User: A phenylalanine on a strand marks the binding site of this target, a bacterial PPC domain-containing protein.

The target sequence is MYKKTKEGIIIGRIGYGEDLLTALLQVAKKENITLAKVEAIGALQRATIFYYHQDIKKYESVRFHEPMEIISLLGNISIKDGEPMVHAHVSLGNSKGELFGGHLASESIVFACEFMIFPLSGVSLERRLDDKTGLFLWDIK

The starting nanobody is QVQLVESGGGLVQVGGSLRLSCVVSGSDSDLPIMGWYRQAPGKRREMVADITSDGTTKYAGSVKGRFTISRDNAKKTSYLQMNNVKPEDTGVYYCRLLVPDFYWGQGTQVTVSS

Structure prediction before any mutation:
């Protein structure tokens, strides 16, 4: 559920039990977002994040099977292969105040989440495979 | 590099069955949600089914009761069993993986004929 400001900023909540990444992606699709900044705070019932091993150019997943605070979610939305992509990293806190972070993945299930999406215009960005990193990065010309 | 390869498409008669497969390579961890989407000529790509790593499924209303999504986590493969197919099921079927960099396969054509 979300509202738009006069400036076009999207402000909303992700529902209890929803997948955080999938829900943000659904907003991006519904609003035809091609480029944006995204932020969020809240709490997850459980979480999945990824870490990129730079030397072997491979991701490893890390799962948390316990409630986690969303200390921060910071990311962007852009187009990859003609479809919107939500690229976000999170900092997660446990009940002892320990922090863990990584790339947000699906199967991160919301307890409560408030988000803002800042659509941007006047710039067109594509993601292309970068041979040096093995990642799909913005092609800035 | 993560890659997704769909297979199993082809021609199928109305009321028939077809099984699609999507093999994921280039990932060393367990995969989170996997999905199947389809695109009919001149239409938007639409969700068909999703399945979580622990087997929880979600279906588009138009395929519920006729299609079944499943996965083999050891083989990093998802399957879409299409039963009692209808002409409106014709289209290119894509698997989707929601991991870093969001991946789509190249698609496999399904054509339902009478």
């Amino acid at each position: 559920m979300y509202k738009k400001t006069k400036e076009g900023i999207i402000i909303g909540r992700i529902g209890y039990g929803e997948d955080l990444l999938t829900a943000l992606l659904q907003v991006a699709k519904k609003e035809n977002i091609t480029l944006a900044k995204v932020e969020a705070i809240g709490a997850l019932q459980r979480a999945t994040i990824f870490y990129y091993h730079q030397d072997i150019k491979k991701y490893e997943s890390v799962r948390f099977h316990e409630p986690m605070e969303i200390i921060s979610l910071l990311g962007n939305i852009s187009i990859k292969d003609g479809e919107p992509m939500v690229h976000a990293h999170v900092s997660l806190g446990n009940s002892k105040g320990e922090l863990f972070g990584g790339h947000l993945a699906s199967e991160s299930i919301v307890f409560a989440c408030e988000f803002m999406i800042f659509p941007l215009s006047g710039v067109s960005l594509e993601r292309r495979l970068d041979d040096k990193t093995g990642l799909f990065l913005w092609d800035i010309k | 590099q993560v890659q997704l390869v769909e297979s199993g498409g082809g021609l199928v008669q109305v009321g028939g069955s077809l099984r699609l497969s999507c093999v994921v390579s280039g990932s060393d961890s367990d995969l989170p949600i996997m999905g199947w989407y389809r695109q009919a000529p001149g239409k938007r790509r639409e969700m068909v089914a999703d399945i979580t790593s622990d087997g929880t499924t979600k279906y588009a209303g138009s395929v519920k009761g006729r299609f079944t999504i499943s996965r083999d986590n050891a083989k990093k493969t998802s399957y879409l069993q299409m039963n009692n197919v209808k002409p409106e099921d014709t289209g290119v079927y894509y698997c989707r993986l929601l991991v870093p960099d969001f991946y789509w396969g190249q698609g496999t054509q399904v054509t339902v004929s009478s």

How should I read the comparisons?

Expert: Every structure is predicted, and every binding verdict is computed from those structures rather than measured. Each round alters the template, the best design so far. Swapped residues are the binder's, and their partners are the target's. Numbering is sequential along each chain.

User: In CDR1, Pro32 rests on the target's Phe50, Ser106 and Glu107. In CDR2, Ser53 hydrogen-bonds to Glu107. How does Pro32 to Leu with Ser53 to Gly stack up?

Expert: Far behind in predicted binding, with no reliable docking. Losing serine's hydroxyl may matter, but the swaps are confounded.

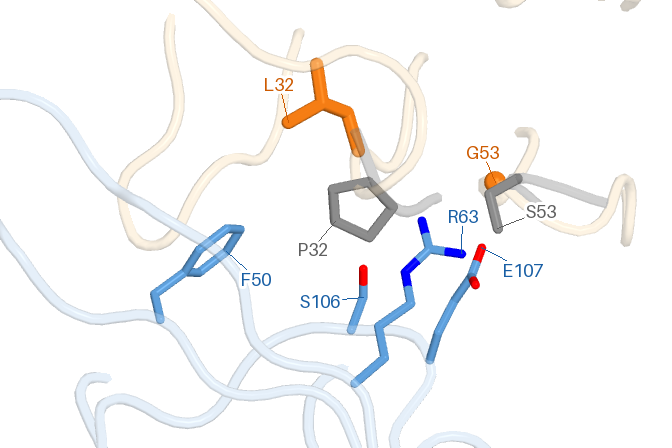
Pro32 to Leu and Ser53 to Gly near Phe50 and Glu107, with old side chains gray, new ones orange and target residues blue. Only one of the repeated predictions is pictured each time, with dashes for its possible hydrogen bonds; a bond that most other predictions lack is treated as absent in the text.

User: Leu31 in CDR1 only grazes Arg63. Does Leu31 to Gly gain or lose affinity?

Expert: It loses heavily in the prediction, and the complex becomes uncertain. Perhaps leucine supports a loop shape that flexible glycine cannot hold.

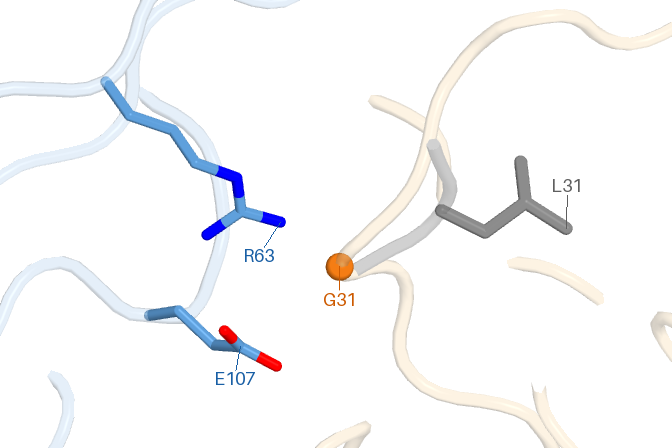
Leu31 to Gly near Arg63 and Glu107.

User: Ser29 in CDR1 brushes Tyr59, Glu60 and Ser61, while Pro32 lies against Phe50. Is my colleague right that Ser29 to Phe with Pro32 to Ile binds more poorly?

Expert: Yes, far more poorly, as modelled. No credible complex emerges, leaving the cause unclear.

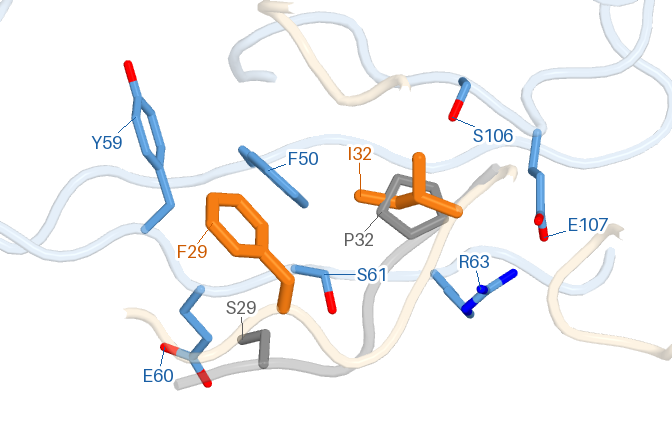
Ser29 to Phe and Pro32 to Ile near Phe50, Tyr59 and Glu107.

User: The binder's Lys58 in CDR2 has no stable partner. Pro100 in CDR3 meets Phe50, Tyr59 and His103. Can Lys58 to Arg with Pro100 to Ile out-bind the template?

Expert: Yes, it is predicted to, and becomes the template. Ile100 keeps those partners and adds Ala105, while Arg58 skims Thr22 and Gln26. The binder's Asp54 gains a salt bridge to Arg46, though its Asp101 loses contacts. Isoleucine may fill the aromatic patch better, but neither swap is isolated.

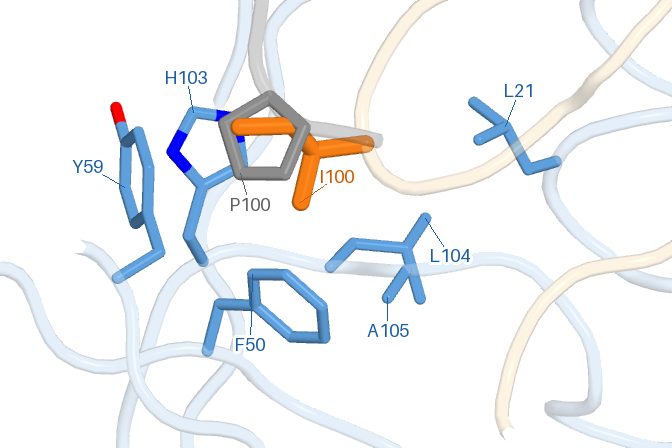
Pro100 to Ile near Phe50, Tyr59, His103 and Ala105.

User: Asp28 in CDR1 now lacks a steady contact, and Ser53 still bonds to Glu107. Is Asp28 to Asn with Ser53 to Asn beneficial?

Expert: No, it is predicted to be very detrimental, with no dependable binding arrangement. Disturbing the Glu107 bonds is one possible cause.

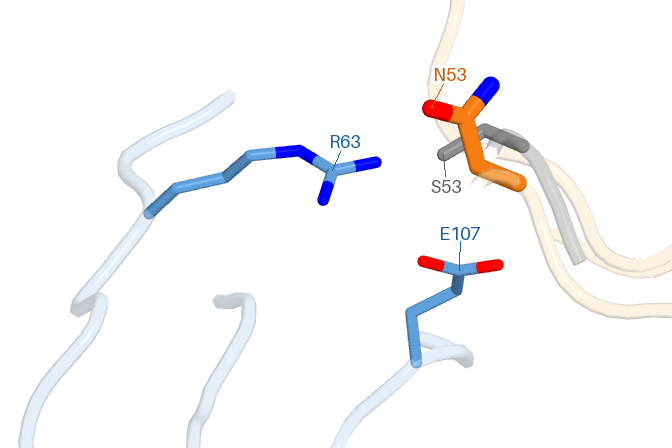
Ser53 to Asn near Arg63 and Glu107.

User: Ile100 nestles against Phe50, Tyr59, His103 and Ala105. If built, would Ile100 to Leu beat the template?

Expert: Probably not; it is expected to fall short. Leucine keeps those partners, but the binder's framework Trp104 leaves Glu83. Side-chain shape may affect how the whole loop sits.

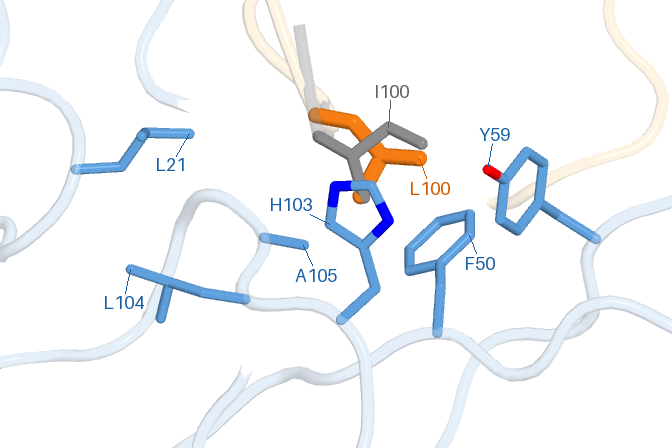
Ile100 to Leu near Phe50, Tyr59 and His103.

User: From that same patch, how does Ile100 to Ala compare?

Expert: It ranks behind in predicted binding. Alanine retains His103 and Ala105 but seems too short for Phe50 and Tyr59. Salt bridges to the target's Arg46 and Glu83 also disappear.

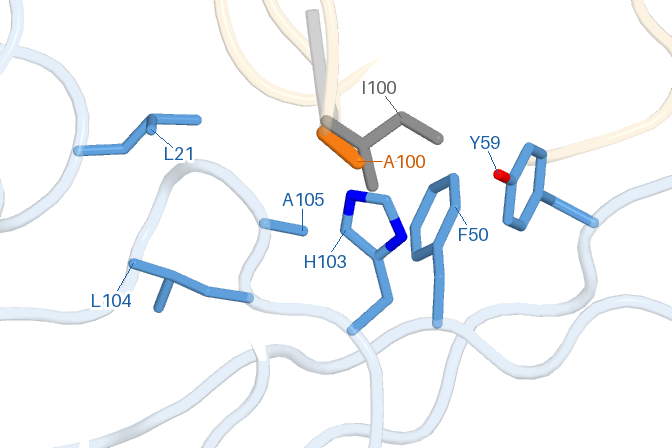
Ile100 to Ala near Phe50, Tyr59 and His103.

User: Arg58 skims Thr22 and Gln26, and Ile100 occupies the aromatic patch. Does Arg58 to Tyr with Ile100 to Gln gain or lose?

Expert: It loses a great deal of predicted affinity. Tyr58 finds no lasting partner, and both salt bridges go again. Gln100 keeps isoleucine's neighbors, though its polar amide may suit them poorly. Either swap could be responsible.

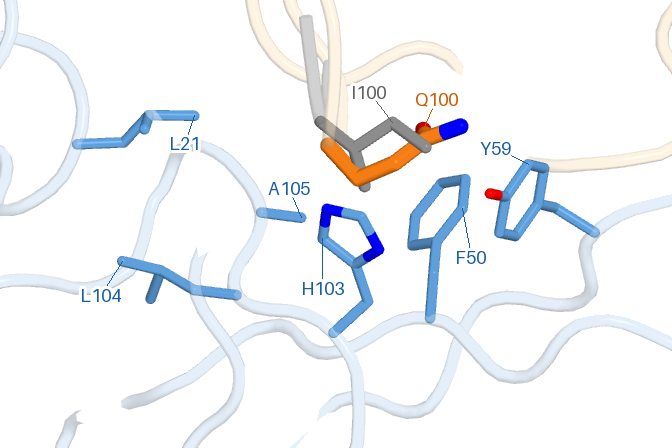
Ile100 to Gln near Phe50, Tyr59 and His103.

User: Leu31 now has no steady partner, unlike Ile100 in its patch. Is Leu31 to Gln with Ile100 to Val weaker, as my colleague thinks?

Expert: Yes, the prediction agrees. Gln31 finds no partner either, and Val100 misses Tyr59. Shorter reach may contribute, though glutamine could share the cost.

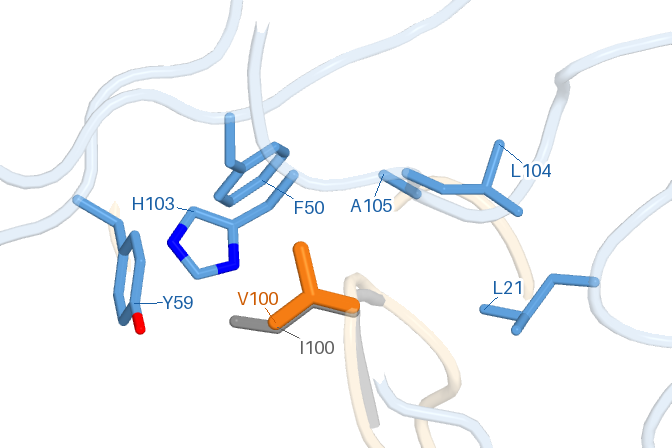
Ile100 to Val near Phe50, Tyr59 and His103.

User: Ser53 bonds to Glu107. Phe102 in CDR3 lies against Lys80, Glu83 and Met85. Can Ser53 to Ile with Phe102 to Tyr out-bind the template?

Expert: No, it falls short in the model. Ile53 keeps the backbone bond to Glu107 but loses the side-chain one. Tyr102 bonds to the backbone of Lys80, Glu83 and Pro84 while leaving Met85. The new bonds apparently fail to offset the losses.

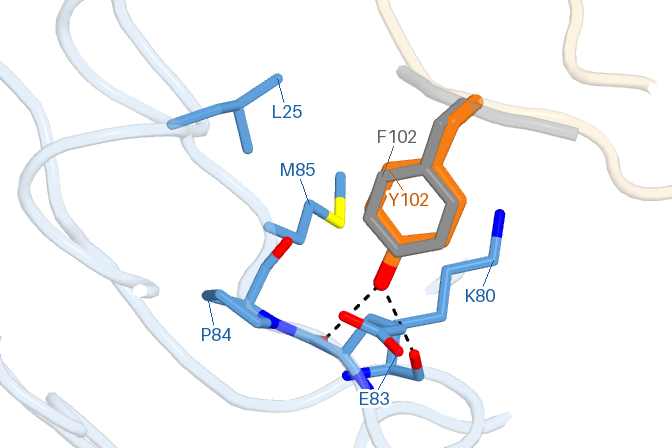
Phe102 to Tyr near Lys80, Glu83, Pro84 and Met85.

User: Leu98 in CDR3 contacts Leu21, Thr22, Leu25 and Ser106, and Ile100 meets the aromatics. Does Leu98 to Phe with Ile100 to Leu help?

Expert: No, predicted binding drops sharply, with no trustworthy docking. Leu100 alone costs less, suggesting that Phe98 crowds the target's helix.

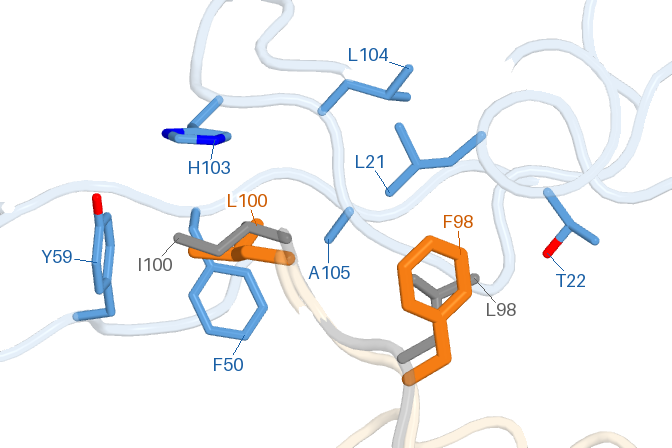
Leu98 to Phe and Ile100 to Leu near Leu21, Thr22 and Phe50.

User: Leu31 has no steady contact. Would Leu31 to Asp beat the template?

Expert: Probably not; it is computed to fall far short. Asp31 forms a salt bridge with Arg63, yet the binder's framework Arg45 and Trp104 both lose Glu83. As with glycine, a changed loop shape may be the cause.

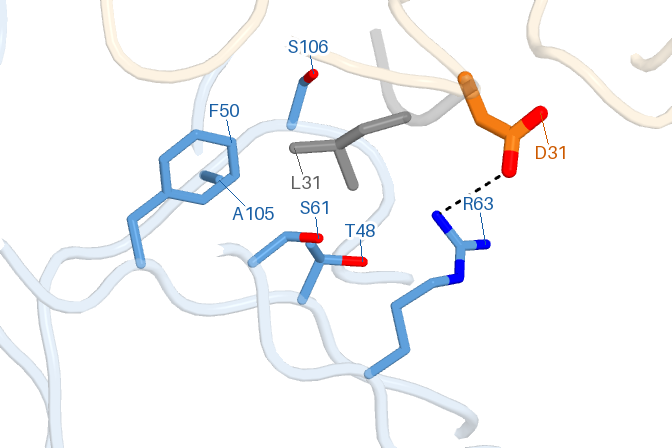
Leu31 to Asp near Phe50, Ser61 and Arg63.

User: Tyr103 in CDR3 just brushes Lys80. How does Tyr103 to Glu stack up?

Expert: Far behind, by prediction. Glutamate makes no steady contact, and the binder's Phe102 loses its backbone bond to Lys80. Tyrosine may help position its neighbor.

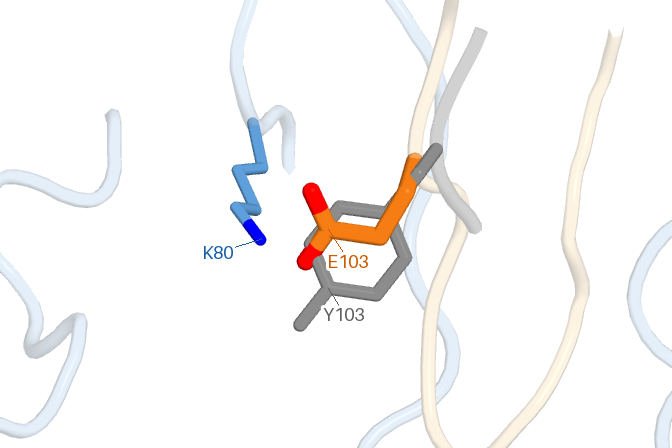
Tyr103 to Glu near Lys80.

User: Ile33 in CDR1 touches Asp19, Ser106 and Glu107, and Phe102 touches Lys80, Glu83 and Met85. Does Ile33 to Thr with Phe102 to Asp gain or lose?

Expert: It loses substantially in modelled affinity. Thr33 hydrogen-bonds to Glu107, but Asp102 merely grazes Leu25. Trading the ring for an acid near Glu83 plausibly hurts, although neither swap is tested alone.

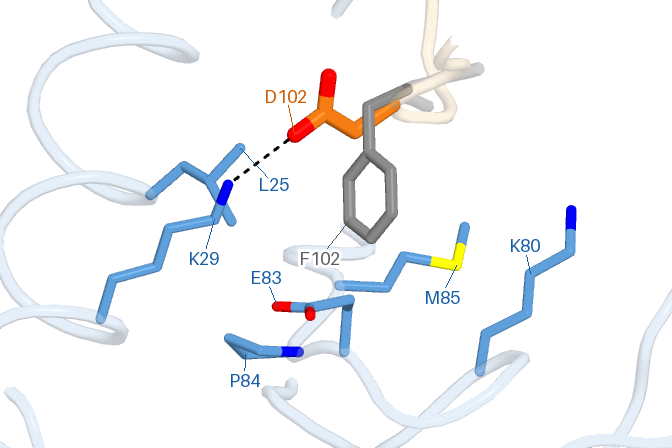
Phe102 to Asp near Leu25, Lys80, Glu83 and Met85.

User: Thr56 in CDR2 has no stable partner, and Arg58 skims Thr22 and Gln26. My colleague expects Thr56 to Ile with Arg58 to Lys to bind more poorly. Do you?

Expert: No, it is predicted to bind more strongly and becomes the template. Ile56 grazes Arg46 and Lys58 grazes Glu18, contacts too light to explain the gain. Lysine's return hints that the earlier improvement comes from Ile100.

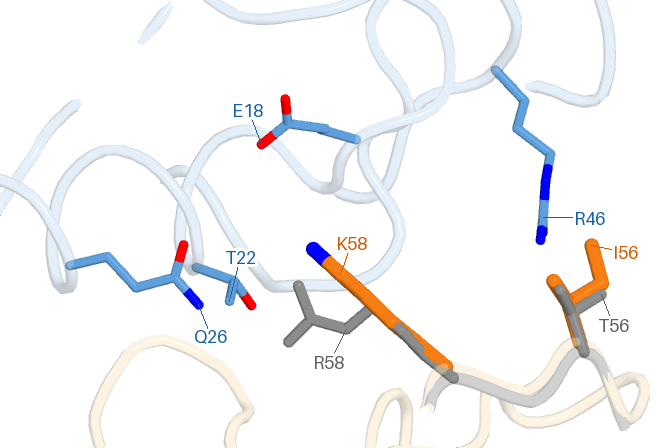
Thr56 to Ile and Arg58 to Lys near Glu18, Thr22, Gln26 and Arg46.

User: Pro32 now rests on Ser106 and Glu107. Can Pro32 to Leu out-bind the template?

Expert: Yes, it comes out ahead in the prediction and is carried forward. Leu32 reaches Thr48 and Phe50 while keeping Glu107, probably adding hydrophobic packing, and the binder's Ser53 gains a hydrogen bond to Arg63. Its earlier failure may therefore reflect Ser53 to Gly, though the template also differs.

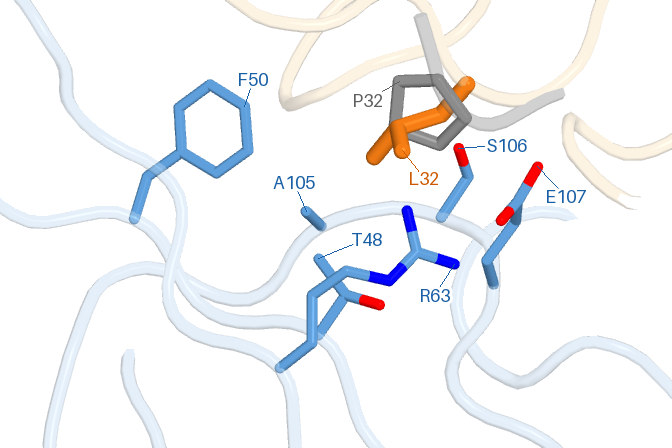
Pro32 to Leu near Thr48, Phe50 and Glu107.

User: Which design is best overall, and what does this target want?

Expert: The best carries Pro32 to Leu, Thr56 to Ile and Pro100 to Ile. It is predicted to bind far better than the start, with a confidently modelled interface.

Its sequence is QVQLVESGGGLVQVGGSLRLSCVVSGSDSDLLIMGWYRQAPGKRREMVADITSDGITKYAGSVKGRFTISRDNAKKTSYLQMNNVKPEDTGVYYCRLLVIDFYWGQGTQVTVSS

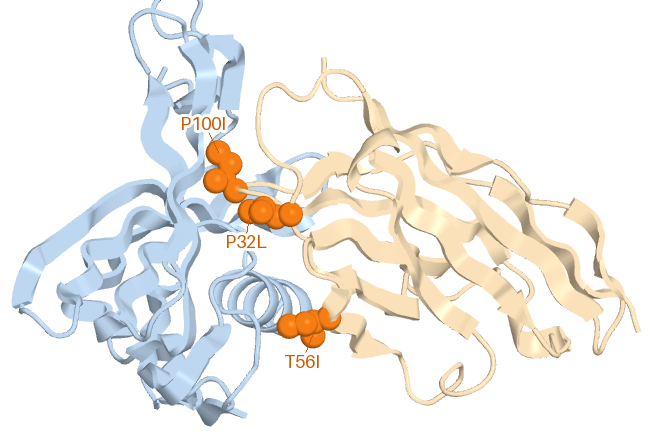
The whole final complex, with the target pale blue, the binder pale orange and side chains that differ from the start as orange spheres.

The predictions favor hydrophobic side chains around the target's Phe50: leucine at binder position 32 and isoleucine at 100, which also reaches Tyr59, His103 and Ala105. They favor keeping Leu98 against the target's helix, Phe102 against Met85, and Ile33 and the small hydroxyl of Ser53 beside Glu107, though that evidence comes from paired swaps. The binder's Arg45, Asp54 and Asp101 add salt bridges to Glu83, Arg46 and Lys80, respectively.

They disfavor shortening or rebranching Ile100, and probably enlarging Leu98 or putting an acid at 102. They also warn against replacing the binder's Leu31 with glycine or aspartate, or its Tyr103 with glutamate, however little those residues touch the target.